The target was TusD, a subunit of a bacterial sulfurtransferase complex, with the sequence: MIFSLAVYGAPYSSQASDSAYRFAAAALAGGHSIYRLFFYADGVHNATRLAAPPQDELDLPQRWRTLIQAHKIDSVVCIAAALRRGIINREEAERYERDADNLAPGFEISGLGQLVDAAVHSDRLVTFGD

The starting binder was a nanobody (VHH) of 119 residues, with the sequence: EVQLLESGGGEVQPGGSLRLSCAASGFTVSDYYMSWYRQAPGKQREWVSVILDGGDINYAESVKGRFTISRDNAKNTLYLQMSSLRAEDTAVYYCAKLEFVNRLLVIYWGQGTLVTVKP

The two are predicted to dock like this:
């Protein structure tokens, strides 16, 4: 079965991201595939390379990066939600005259159309929010 | 009960224009994400444009600047105004209602309307 996931929750302020990660890992272990991960609203905070949780806590953004790399998952962060929340790649940092960029490797910034596109390339599109 | 009835397809010359309509019944178009998709012969169905329940609009890069999505809430109808048409735009165009039910996306499809752009 082909899944796409929409993640609306930040990695440490909601259970939504952890639930999405566990779903994705279980689906891949079960022989299913993931067409696209789409991070929207506060879910964009999963895609920063700068989050540094206490050493005794789960580094969920790192786990996302590891999963994405291992399975070559197409992972998209919504541009409007990301820029508003300070998640930015090098190209957008130059455009907005910012002195830094923080989008983690393996994530791409793009528009909401990528969520709607995923709908026709997946058997199920599942949302994780709160 | 959900019905989506597309119309307005036909043959046009390159550079021409067409307006597609999608009459909806069984729900209110402004309460949902509404989208146009298209499927060229031998290709997978691809996204064209979406209008959100709040009115925000997005386009696929291949049609941006040439196509305009809109809705008429009084007529409960979705539109796609297509201009500067190219041979690559030849496809069956589908109106779609997108709804999240118990965290799952459910898509309701129309029957499609054929647009042919002559070489």
């Amino acid at each position: 079965m082909i899944f796409s996931l929409a993640v609306y929750g930040a990695p440490y302020s909601s259970q939504a991201s952890d639930s999405a990660y566990r779903f994705a890992a279980a689906a891949l272990a079960g022989g299913h595939s993931i067409y696209r991960l789409f991070f929207y609203a506060d879910g964009v905070h999963n895609a920063t390379r700068l989050a540094a949780p206490p050493q005794d806590e789960l580094d969920l953004p790192q786990r996302w990066r590891t999963l994405i790399q291992a399975h070559k998952i197409d992972s998209v962060v919504c541009i409007a939600a990301a820029l508003r929340r300070g998640i930015i790649n090098r190209e957008e940092a130059e455009r907005y005259e910012r002195d830094a960029d923080n989008l983690a490797p393996g994530f791409e910034i793009s528009g909401l159309g990528q969520l709607v596109d995923a709908a026709v390339h997946s058997d199920r599109l599942v949302t994780f929010g709160d | 009960e959900v019905q989506l009835l597309e119309s307005g397809g036909g043959e046009v010359q390159p550079g021409g224009s067409l307006r597609l309509s999608c009459a909806a019944s069984g729900f209110t178009v402004s309460d949902y994400y509404m989208s146009w998709y298209r499927q060229a012969p031998g290709k997978q169905r691809e996204w064209v444009s979406v209008i959100l329940d709040g009115g925000d609009i997005n386009y696929a890069e291949s049609v941006k600047g040439r196509f305009t999505i809109s809705r008429d809430n009084a007529k409960n109808t979705l539109y796609l105004q297509m201009s500067s048409l190219r041979a690559e735009d030849t496809a069956v165009y589908y109106c779609a209602k997108l709804e999240f039910v118990n965290r799952l996306l459910v898509i309701y499809w129309g029957q499609g309307t054929l647009v042919t752009v002559k070489p």

Residues were numbered sequentially along each chain, not by an antibody scheme. The site comprised a helical stretch of TusD, from L112 to H121, and the following strand, from R124 to F128. The nanobody met the helix largely through its framework and CDR2 loop, while its CDR3 loop reached both helix and strand. All structures and effects on binding were computed predictions, not measurements.

The first round made Y33→W in CDR1, where the tyrosine had no consistent contact with the target. The predicted effect on binding was strongly favorable, and the variant became the best design so far. The tryptophan lay against target L112 and L115, suggesting that its larger ring reached hydrophobic surface that tyrosine could not.

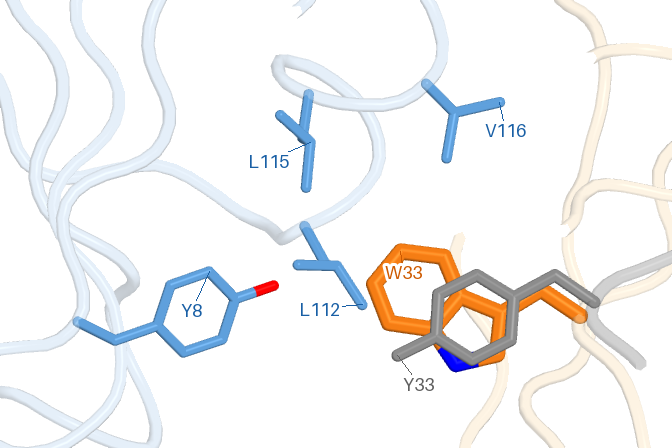
Y33→W near target Y8, L112, L115 and V116, with the old side chain in gray, the new one in orange and target residues in blue. The close-ups each come from a single predicted structure, whose polar contacts are dashed; some don't hold up in repeat predictions, and the text doesn't count them.

L98→M replaced a CDR3 leucine that rested on target V116. With this substitution, recognition of the target was expected to deteriorate sharply, so leucine stayed. No reliable binding geometry emerged, although a flexible, unbranched methionine may have filled the space less well.

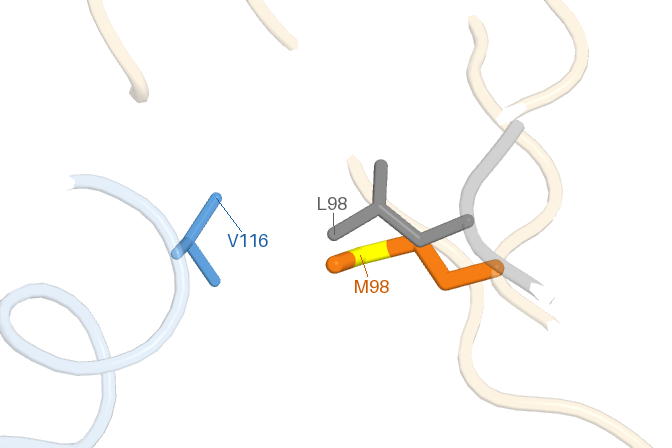
L98→M beside target V116.

R103→S shortened a CDR3 residue whose backbone formed hydrogen bonds with target T127. Predicted affinity was far lower than that of the best design so far, and arginine was retained. Serine kept only the main-chain pairing with T127, and binder Q44 lost its hydrogen bond to target H121, perhaps reflecting a shift of the whole nanobody.

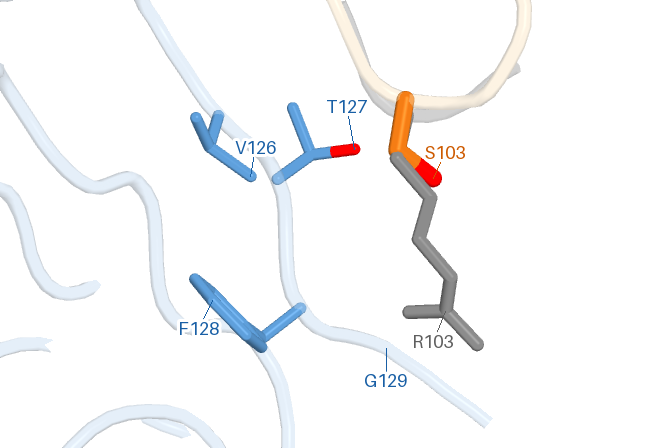
R103→S alongside target V126, T127, F128 and G129.

S35→Y enlarged a CDR1 serine that just grazed target V116. Relative to the best design so far, it greatly weakened the modelled association and was discarded. The nanobody could not be placed with confidence, possibly because there was no room for a ring so near the helix.

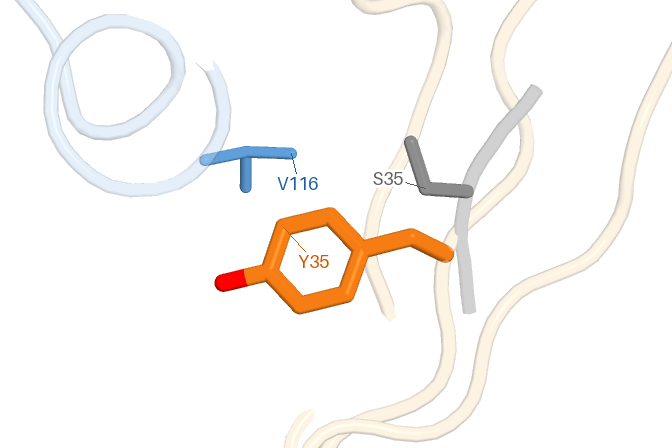
S35→Y beside target V116.

L105→F altered a CDR3 leucine that lay against target L125 and paired with its backbone. The computed effect on binding was unfavorable, and leucine was kept. Phenylalanine preserved both interactions and touched target A119, while binder R45 met target V120, so the contacts did not explain the decline.

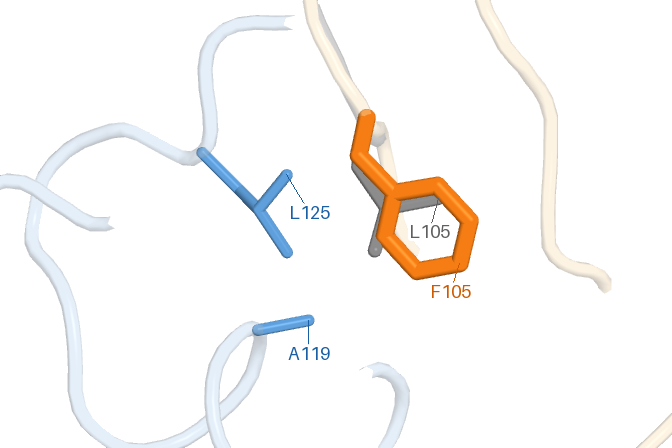
L105→F near target A119 and L125.

R103→Y returned to the arginine whose backbone bonded to target T127. Recognition was predicted to deteriorate severely, and the substitution was dropped. Without a dependable model of the complex, a poor fit of the rigid ring beside the strand remained conjecture.

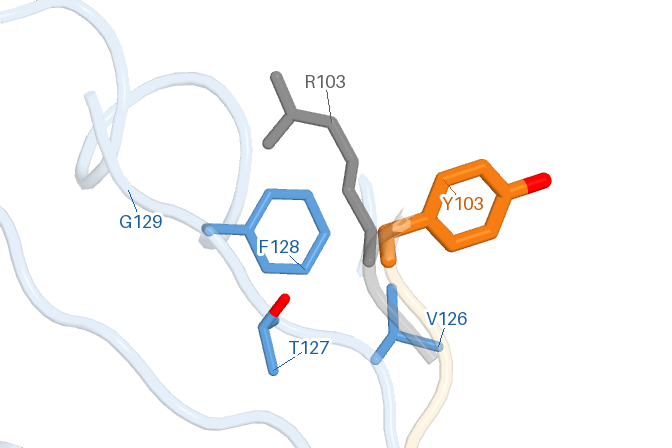
R103→Y alongside target V126, T127, F128 and G129.

I107→V trimmed a CDR3 isoleucine in contact with target A119. Predicted affinity was similar, and the best design so far stood unchanged. Valine scarcely reached A119, binder R45 gained contact with target V120, and binder Q44 lost its hydrogen bond to target H121. These changes were presumably minor or offsetting.

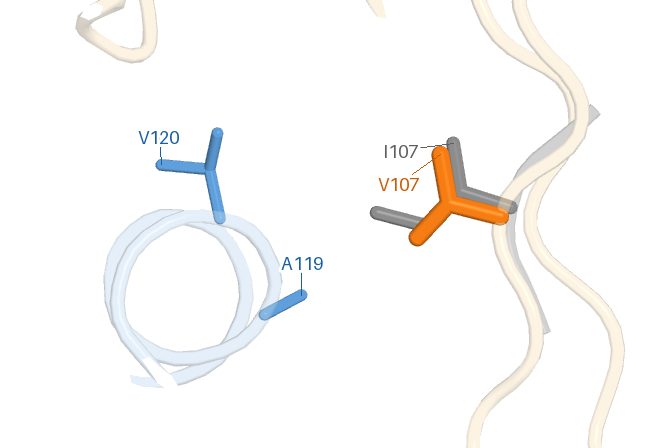
I107→V near target A119 and V120.

R103→L put a hydrophobic side chain on the residue paired with target T127. It greatly weakened the predicted association and was not kept. No trustworthy structure resulted, but the three replacements together suggested that arginine's length or charge mattered.

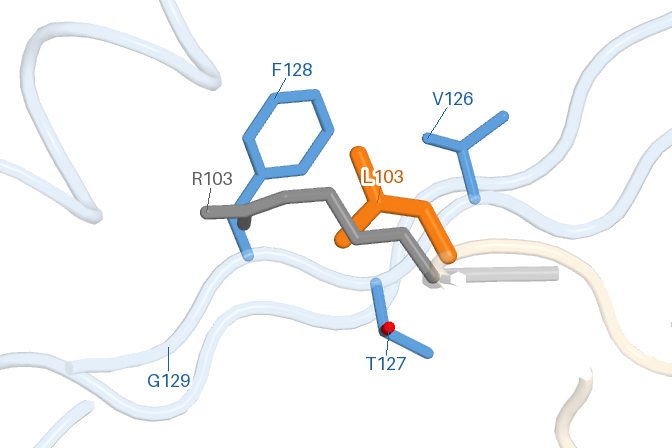
R103→L alongside target V126, T127, F128 and G129.

L98→F exchanged the leucine on target V116 for an aromatic residue. Its predicted effect was strongly unfavorable, and leucine again remained. As with methionine, the bound arrangement was uncertain, consistent with a space closely suited to leucine's shape.

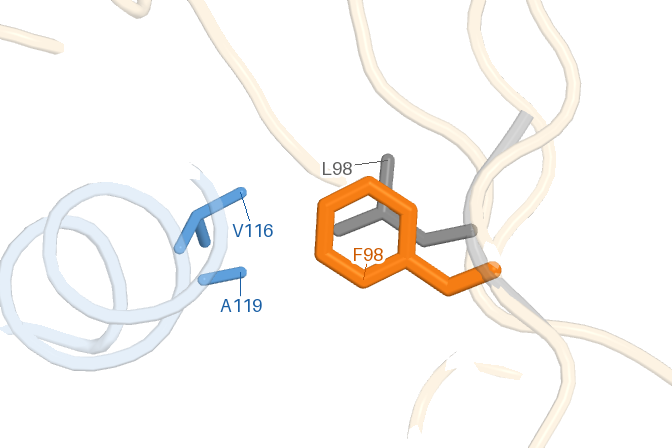
L98→F near target V116 and A119.

I107→F introduced a ring where isoleucine met target A119. Recognition was expected to deteriorate greatly, so isoleucine was retained. The complex could not be modelled reliably. Since valine had been tolerated, excess bulk was the likely cause.

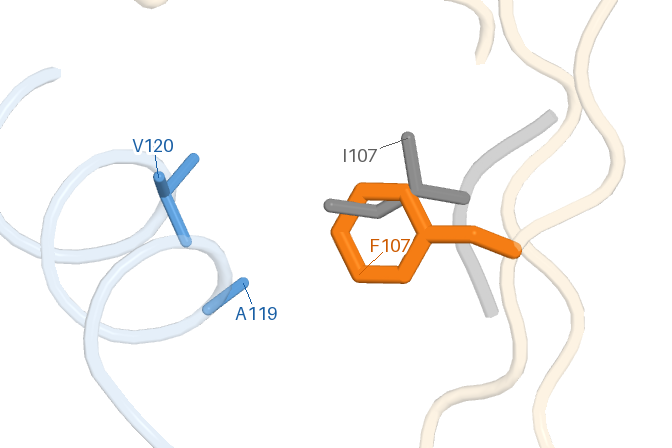
I107→F near target A119 and V120.

N58→D changed a CDR2 asparagine that touched target L112 and hydrogen-bonded to its backbone. Predicted affinity was higher, and D58 joined W33 in the best design so far. Aspartate bonded to the backbones of both target L112 and G113 and sat against G113. These residues begin the helix, where exposed backbone NH groups probably suited a negatively charged acceptor.

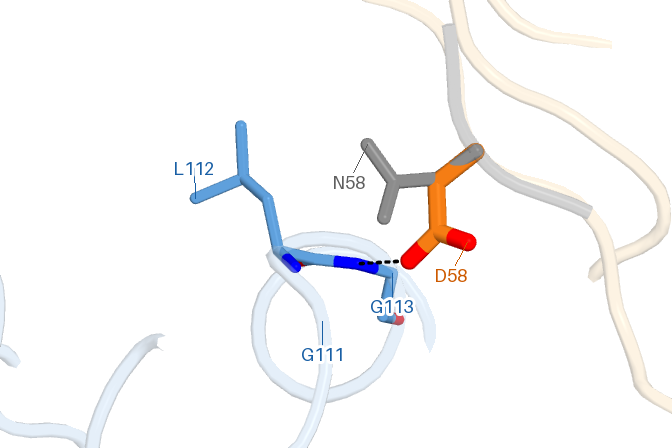
N58→D near target G111, L112 and G113.

R103→L was then tried with D58 present, again replacing the arginine bonded to target T127. It weakened the modelled association relative to the best design so far and was set aside. This time leucine held the same backbone hydrogen bonds, and binder R45 reached target V120. The contacts therefore left the preference for arginine unexplained.

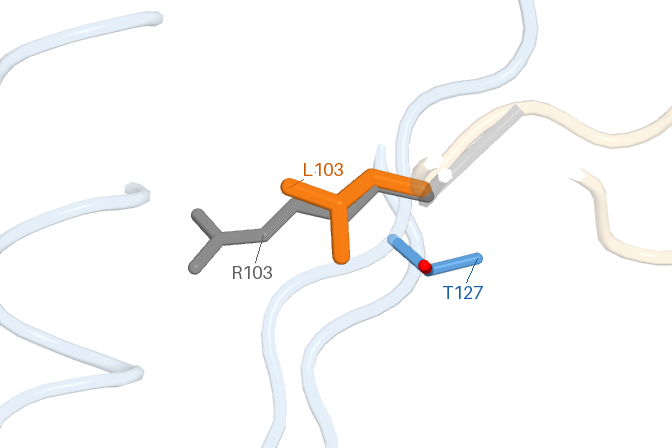
R103→L beside target T127.

D58→S shortened the aspartate that bonded to the backbones of target L112 and G113. The computed effect on binding was strongly unfavorable, and aspartate stayed. Serine only brushed those residues, although binder Q44 gained contact with target H121. A short, neutral side chain was probably unable to cap the helix.

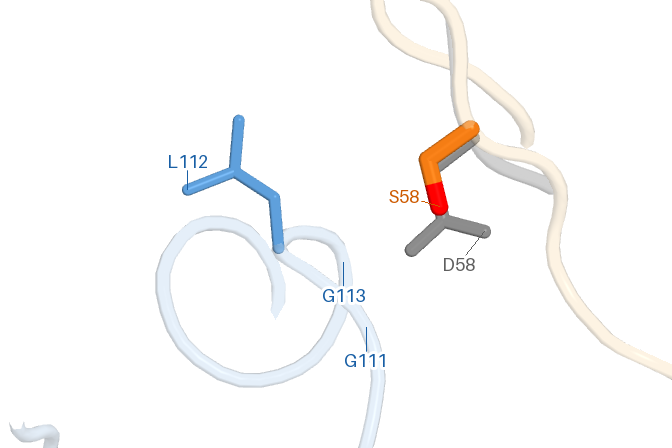
D58→S near target G111, L112 and G113.

L52→N placed a polar residue where a CDR2 leucine leaned on target L112. Recognition was predicted to improve, and N52 was carried forward with W33 and D58. Asparagine kept the L112 contact and added a hydrogen bond to target Y40, a plausible source of the gain. Binder W33 also traded a contact with target V116 for one with Y40, binder V50 and D58 closed on target L112, and binder R103 lost a hydrogen bond to target T127.

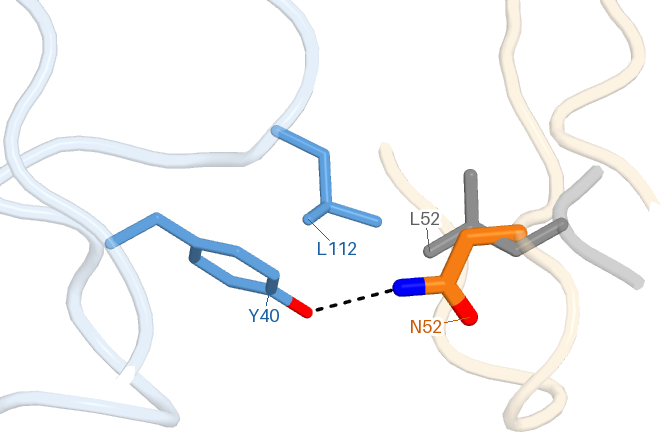
L52→N near target Y40 and L112.

N52→F replaced the asparagine that bonded to target Y40 and touched L112. Predicted affinity was lower, so asparagine was retained. Phenylalanine contacted target L112 and V116 but could not form the hydrogen bond. Binder W33 parted from target Y40 and L112, and binder V50 from L112, suggesting that the ring displaced its neighbors.

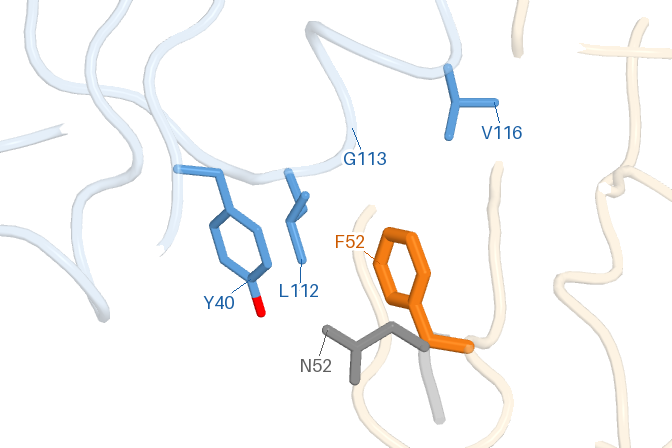
N52→F near target Y40, L112, G113 and V116.

I57→L altered a CDR2 residue in only marginal contact with target L112. It did not appreciably alter the predicted association and was not adopted. Leucine made equally little contact, which probably explained the indifference.

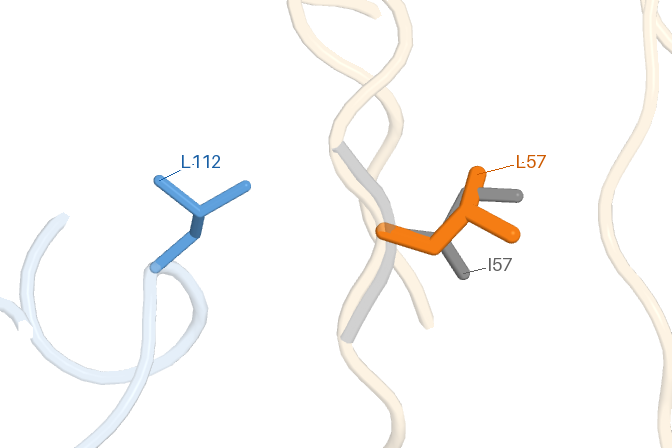
I57→L beside target L112.

The best design overall carried Y33→W, L52→N and N58→D. It was predicted to bind far better than the starting nanobody, through a confidently modelled interface, and had the sequence: EVQLLESGGGEVQPGGSLRLSCAASGFTVSDYWMSWYRQAPGKQREWVSVINDGGDIDYAESVKGRFTISRDNAKNTLYLQMSSLRAEDTAVYYCAKLEFVNRLLVIYWGQGTLVTVKP

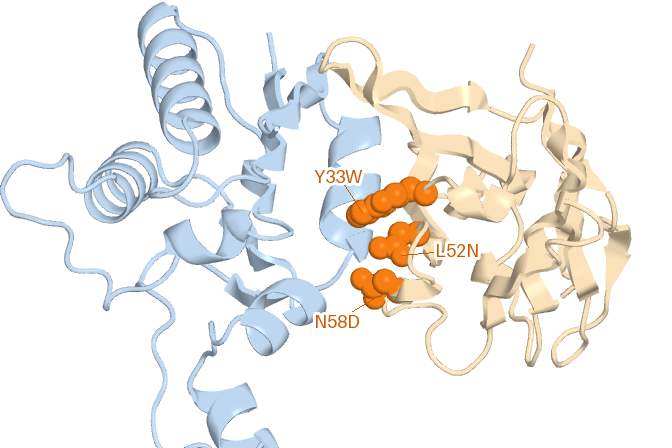
The final complex, with the target in pale blue, the binder in pale orange and side chains differing from the start as orange spheres.

Taken together, the predictions favored a binder that covered the TusD helix with closely fitted hydrophobic side chains. Binder W33 lay on target Y40, L112 and L115. Binder Y37, W47, V50 and L98 surrounded target V116, with Y37 also bonding to its backbone, while binder I107 and W109 met target A119 and V120, respectively. Near the start of the helix, the preference was for polar partners: aspartate at binder position 58 for the backbone of target L112 and G113, and asparagine at binder position 52 for target Y40.

Along the strand, the favored design paired the backbones of binder R103 and L105 with target T127 and L125, flanked by binder F100 and L104. The roles of positions never varied rested on modelled contacts alone. Conservative substitutions were tolerated at binder positions 57 and 107, but the predictions argued against tyrosine at 35, phenylalanine at 52, 98, 105 or 107, methionine at 98, serine at 58 and every tested replacement of R103. Added bulk was favored only at binder position 33, where it reached hydrophobic surface that the original side chain had missed.